Student: The site on this flagellar basal body rod protein, from a Rhodospirillaceae bacterium, is a mostly helical surface where alanines, valines and tyrosines lie among arginines and a lysine. How does a minibinder cover the greasy parts while accommodating the charges?

The target: MSIGNAMATAVSGLNNAALTYRTAAHNVVNVRTEGFKALEVRTETHVAGAATVVRRHVVETERPADYAREAITMIQARISYSANAQVITSLGKLSGALFDIKS

The starting binder: SMEKEIEKLIKEIEKLFKKATKKADSEPKKIIVKIEEKEYKNIKKEREKAKDEGEIFKVILLLREVKPILEGLL

Structure prediction before any mutation:
Amino acid sequence: MSIGNAMATAVSGLNNAALTYRTAAHNVVNVRTEGFKALEVRTETHVAGAATVVRRHVVETERPADYAREAITMIQARISYSANAQVITSLGKLSGALFDIKS
Amino acid sequence: SMEKEIEKLIKEIEKLFKKATKKADSEPKKIIVKIEEKEYKNIKKEREKAKDEGEIFKVILLLREVKPILEGLL
Repeated sequence: MSIGNAMATAVSGLNNAALTYRTAAHNVVNVRTEGFKALEVRTETHVAGAATVVRRHVVETERPADYAREAITMIQARISYSANAQVITSLGKLSGALFDIKS
Repeated sequence: SMEKEIEKLIKEIEKLFKKATKKADSEPKKIIVKIEEKEYKNIKKEREKAKDEGEIFKVILLLREVKPILEGLL
């Protein structure tokens, strides 16, 4: 496992956690919206030649929003986001290229 | 620099908190604002404790997640 591969995995996890958190927050604000169906993040895997492509998107489910479910999702996603942020930070330190160009 | 990025994010986030608090017209929206206020307070504590560029970068990543949540309340 190269540092580059581990970095890509952690960035992917960061982005997935962020999308999951925002989707759950959206469901929470609509918990009392009549007719609203809960959204969820789904991951689709596509094979393109010899490569596997992973894509994430938001889909509308058939169920109403449930405050307890979405609150739990937000807690779990926040934890995952923080964990991936820590991994990215640690990998950056090991590479010696930690965020030196930001202007 | 990373410190300039943090200053930019803080200014944007505090402006967004003012707008989101004003526009939160339902209990669920107010709950989201309170959750983000708690997270923002914790992130500011982490910034105060940060001792190296890695810890500062983590602060930037955490701040970047607060912004879109507040924008979604507008």

Tutor: Each variant tests that against the parent sequence, the best design so far. All structures and outcomes here are computed, with nothing measured in a lab.

Student: Binder E36 hydrogen-bonds to target Y21. Both E36 and E39 form salt bridges with target R78, while L62 rests on Y81 and L73 grazes V29. How would binding shift with E36F, E39L, L62M and L73M together?

Tutor: It would likely weaken, and no reliable pose emerges. Removing both acidic partners of R78 may be costly, but no single substitution can be blamed.

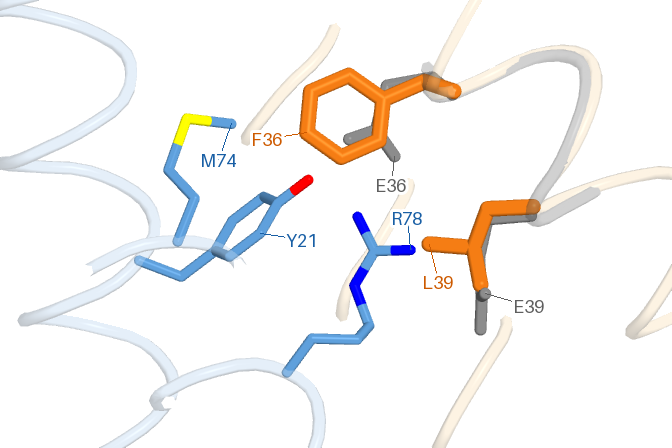
E36F and E39L on the parent's pose near target Y21, M74 and R78, with old side chains gray, new ones orange and target residues blue. Only one of the repeated predictions is pictured each time, with dashes for its possible hydrogen bonds; the text goes by what most predictions agree on, which may be fewer bonds.

Student: I31, on the binder's second helix, touches target Y67. Does I31W impair binding?

Tutor: No, it improves predicted binding. Tryptophan keeps Y67 and reaches target V28, A71 and M74, so its broad ring probably covers hydrophobic surface that isoleucine leaves open. I31W joins the parent sequence.

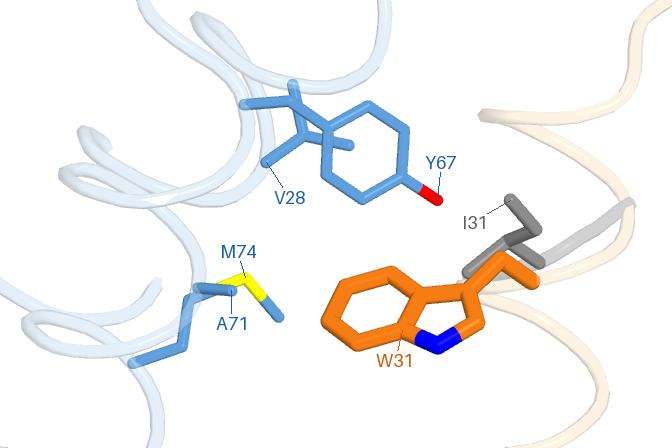
I31W with target V28, Y67, A71 and M74.

Student: L62, on the third helix, lies against target Y81. Does L62N weaken or strengthen the grip?

Tutor: It weakens it greatly in the prediction. Asparagine only brushes target Y81 and A85. In this parent, it seems to give up nonpolar packing without finding a polar partner.

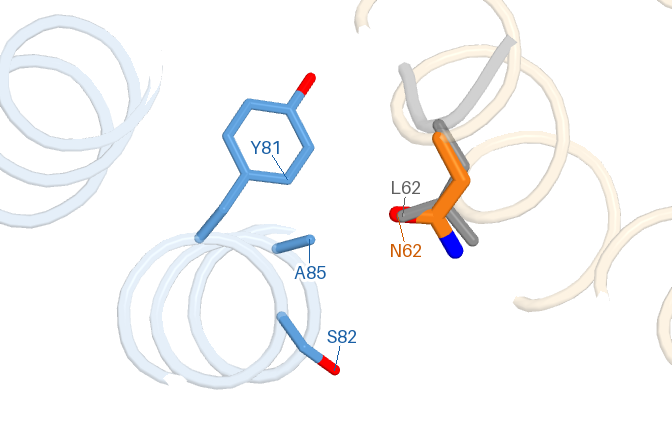
L62N with target Y81, S82 and A85.

Student: G54, in the same helix, scarcely reaches target T89. Would the G54A variant bind less well than the parent?

Tutor: No, it is predicted to bind better, although the salt bridge between binder E39 and target R78 disappears. The added methyl meets target K93, and alanine generally steadies a helix better than glycine. Either could help, and G54A is carried forward.

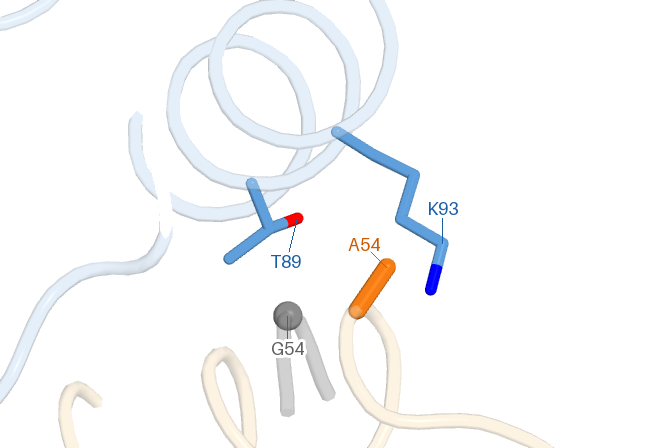
G54A with target T89 and K93.

Student: P68, further along that helix, sits against target R22. How would binding shift with P68V?

Tutor: It would probably weaken. Valine still touches R22, binder E39 regains its salt bridge, and binder E55 and K58 pick up target K93 and A85, respectively. The contacts don't explain the decline.

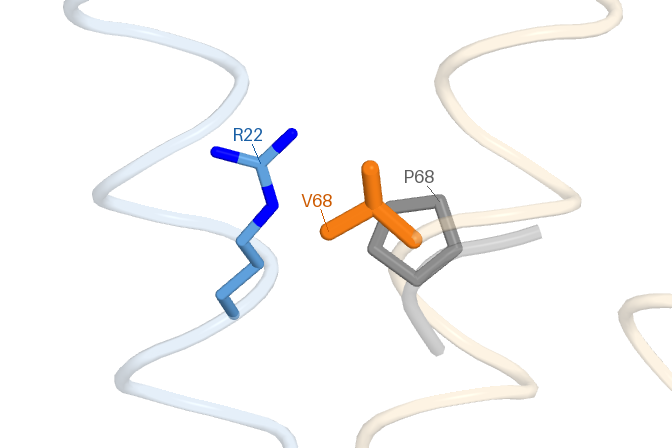
P68V with target R22.

Student: E39, on the second helix, leans on target R78. Does E39Y impair binding?

Tutor: Yes, predicted binding is severely impaired, with no dependable placement of the binder. Even without a salt bridge in this parent, a negative charge near arginine may be useful, or tyrosine may be too bulky.

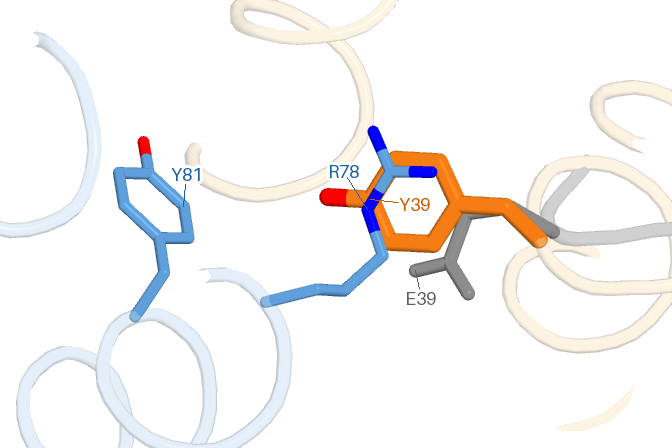
E39Y on the parent's pose near target R78 and Y81.

Student: S1, at the binder's tip, has no lasting contact with the target. Does S1Q weaken or strengthen the grip?

Tutor: Neither, the predicted grip is essentially unchanged. Glutamine finds no stable partner either, which is the likely reason. The parent keeps serine.

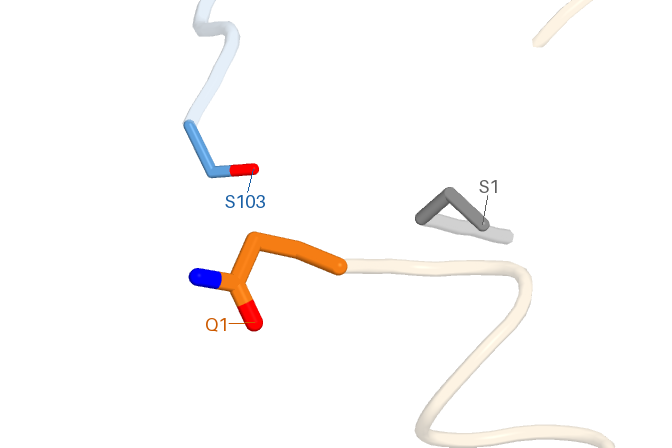
S1Q with target S103.

Student: E65, on the third helix, touches target A18 and Y81 and forms a salt bridge with R22. Would the E65F variant bind less well?

Tutor: No, it is expected to bind far better. Phenylalanine lies among target A18, Y21, R78 and Y81. The salt bridge goes, as does binder I69's contact with R22, but seating a ring among tyrosines and the hydrocarbon stem of an arginine apparently outweighs both losses. E65F enters the parent sequence.

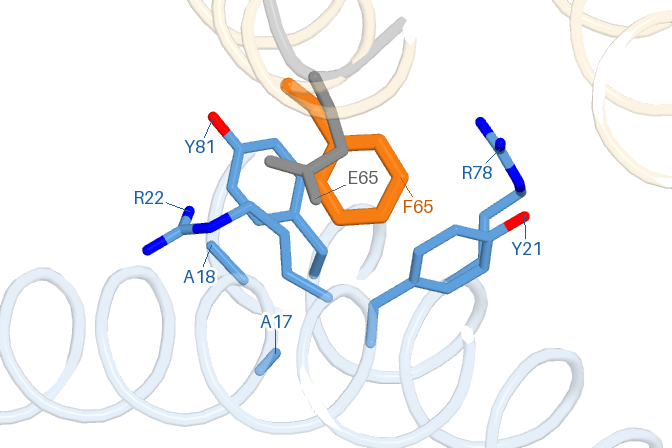
E65F with target A18, Y21, R22, R78 and Y81.

Student: Binder P28 now contacts target V28, E39 touches R78, E55 pairs with K93, and P68 grazes R22. How would binding shift with P28F, E39A, E55N and P68Q?

Tutor: It would probably weaken sharply, and the complex has no trustworthy pose. Losing acids beside positive target residues could matter, as could crowding at binder position 28, but these effects can't be separated.

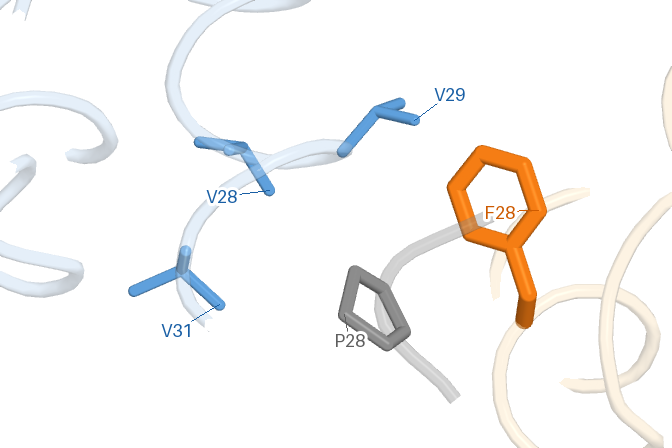
P28F on the parent's pose near target V28, V29 and V31.

Student: D52, in a binder loop, forms a salt bridge with target K93. F57 touches target I88, F65 occupies its tyrosine-lined site, and P68 skims R22. Does combining D52N, F57L, F65I and P68L impair binding?

Tutor: Yes, heavily, by the prediction. N52 has no consistent partner, L57 moves to target T89, and I65 keeps only Y21 and Y81. Binder L61 also loses target L14 and I88. L68 gains packing against A18 and R22, and binder I69 returns to R22, but this seemingly cannot offset the lost charge pair and aromatic packing.

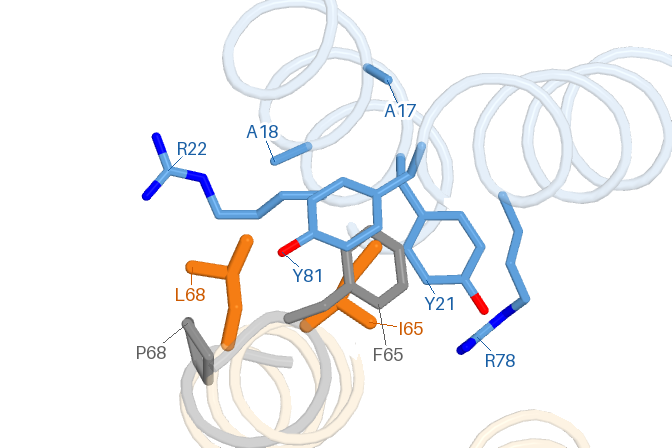
F65I and P68L with target A18, Y21, R22, R78 and Y81.

Student: K58, on the third helix, lies along target A85 and Q86 and hydrogen-bonds to Q86. Does K58D weaken or strengthen the grip?

Tutor: It weakens the modelled grip. Aspartate hardly reaches A85, Q86 or T89, probably being too short to reproduce lysine's packing and hydrogen bond. Its binder neighbors shift too: A54 loses target T89, F57 trades I88 for T89, and L61 loses L14.

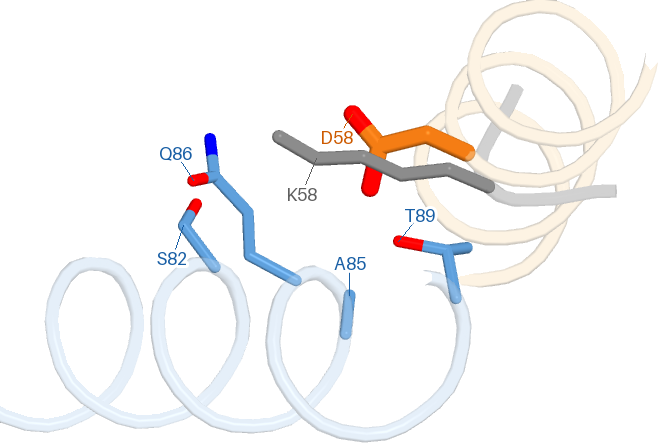
K58D with target S82, A85, Q86 and T89.

Student: P28, on the second helix, rests on target V28. Would the P28G variant bind less well?

Tutor: Yes, it is predicted to bind much less well. Glycine makes only faint contact with V28. Proline likely supplies both a compact nonpolar surface and a rigid backbone, and glycine offers neither.

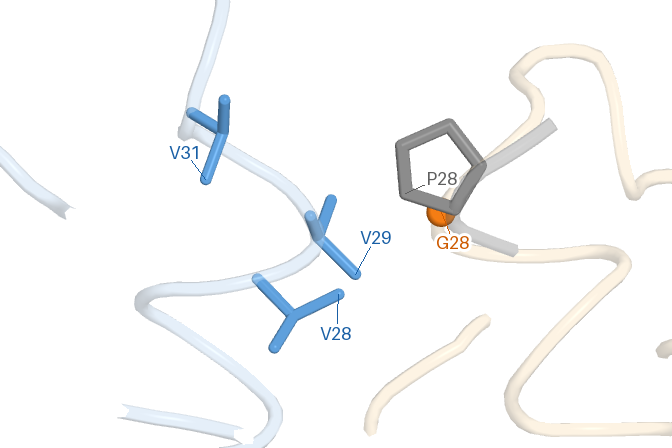
P28G with target V28, V29 and V31.

Student: Binder W31 covers target V28, Y67, A71 and M74, and E36 bonds to Y21 and R78. A54 touches T89 and K93, while F65 sits among A18, Y21, R78 and Y81. How would binding shift with W31R, E36D, A54N and F65Y?

Tutor: It would likely weaken drastically, with no credible pose. Putting a charge on the hydrophobic patch is a plausible cause, but the shorter acid, the larger side chain at 54 or the added hydroxyl could also contribute.

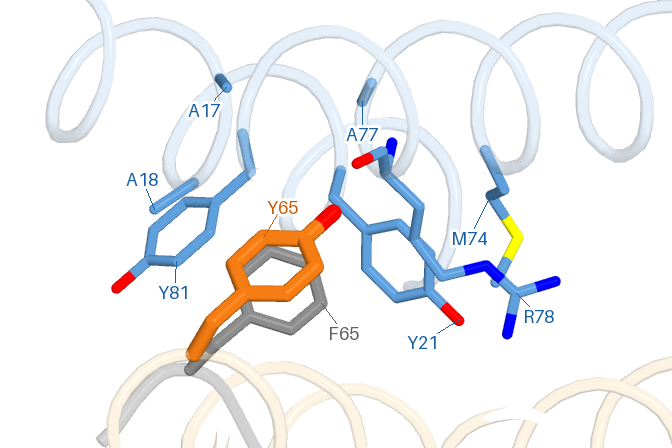
F65Y with target A18, Y21, R78 and Y81.

Student: Does D52A alone impair binding, given that this loop aspartate pairs with target K93?

Tutor: Yes, predicted binding is badly impaired, and the binder's placement becomes uncertain. This isolates position 52 and suggests that its charge anchors this end of the interface. That also fits the earlier variant containing the neutral D52N.

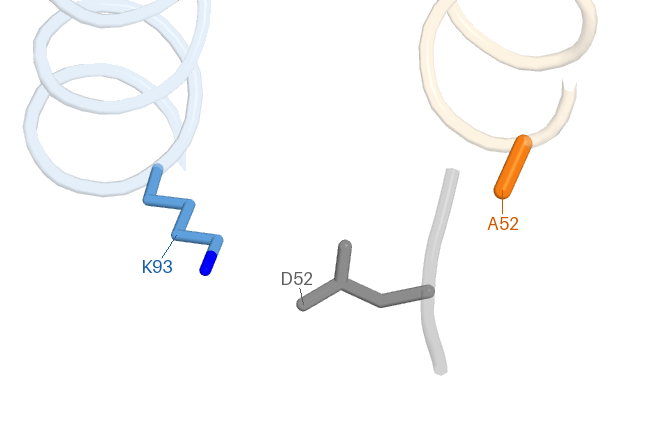
D52A on the parent's pose near target K93.

Student: F57, on the third helix, contacts target I88. Does F57Y weaken or strengthen the grip?

Tutor: Neither, the computed grip is about the same. Tyrosine keeps I88 and adds target F99 and I101, while binder P68 settles against R22. The ring may already do the useful work, since the extra contacts bring no clear benefit. The parent keeps phenylalanine.

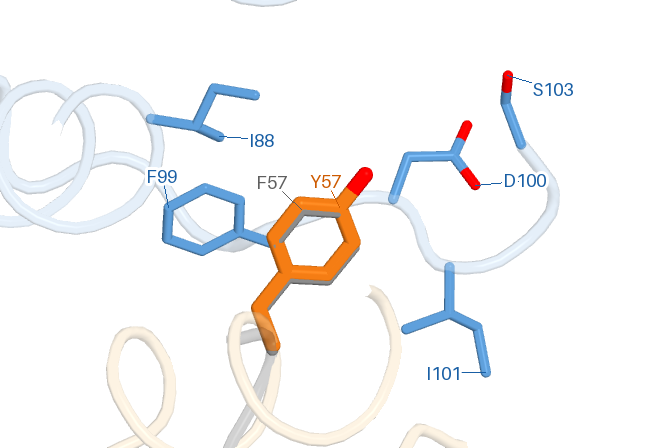
F57Y with target I88, F99 and I101.

Student: Binder M2 has no persistent contact, E36 bonds to target Y21 and R78, L62 lies on Y81, and P68 just brushes R22. Would a variant with M2N, E36M, L62N and P68F bind less well?

Tutor: No, it is predicted to bind better, and all these substitutions are kept. F68 spreads over target A18, L19 and R22, with a backbone hydrogen bond to R22. M36 lies against Y21, N62 hydrogen-bonds to R78, and N2 stays unengaged. Binder E39 recovers its salt bridge with R78 and I69 its contact with R22, while W31 loses A71 and A54 loses T89.

None of the substitutions can take the credit alone. L62N by itself was very damaging to predicted binding in an earlier parent, so either its new surroundings suit it or the other changes outweigh its cost.

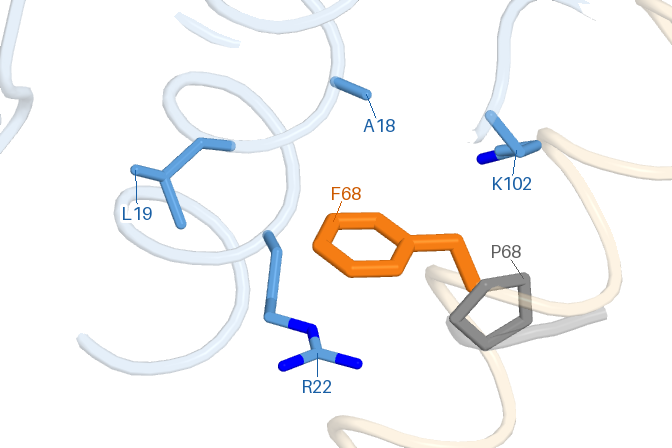
P68F with target A18, L19 and R22.

Student: Which design is best overall?

Tutor: That variant, which carries M2N, I31W, E36M, G54A, L62N, E65F and P68F. It has a confidently modelled interface and is predicted to bind far better than the starting binder.

Its sequence: SNEKEIEKLIKEIEKLFKKATKKADSEPKKWIVKIMEKEYKNIKKEREKAKDEAEIFKVILNLRFVKFILEGLL

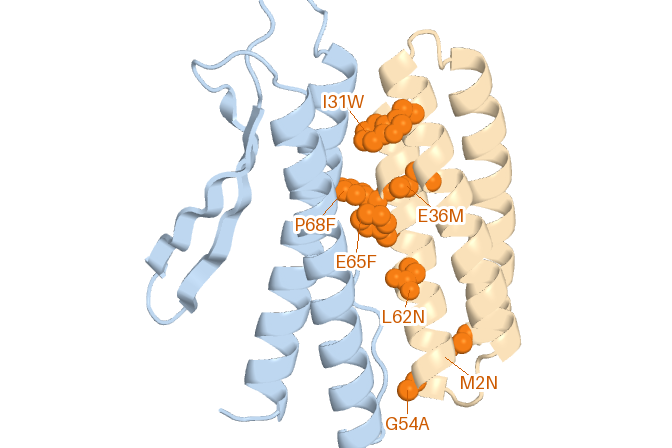
The whole final complex, with the target pale blue, the binder pale orange and side chains that differ from the start as orange spheres.

Student: So what does this target want from a binder?

Tutor: The predictions favor large aromatic side chains at two binder positions: tryptophan at 31, over target V28, Y67 and M74, and phenylalanine at 65, among A18, Y21, R78 and Y81. Phenylalanine at 68 and methionine at 36 extend the nonpolar coverage, though they are supported only as part of a combination. Binder I32, L61 and I69 add packing but were never varied.

Around that core, the predictions favor aspartate at 52 for target K93, glutamate at 39 for R78, and a long lysine at 58 for Q86. They also favor proline at 28 against target V28 and alanine over glycine at 54. Position 57 accepts phenylalanine or tyrosine.

They argue against removing the charge at 52 and, as single substitutions, against tyrosine at 39, glycine at 28, aspartate at 58 and valine at 68. Asparagine at 62 appears acceptable only in the right company. A salt bridge isn't always worth keeping, either: the one at 52 seems essential, while the one at 65 is better exchanged for a ring.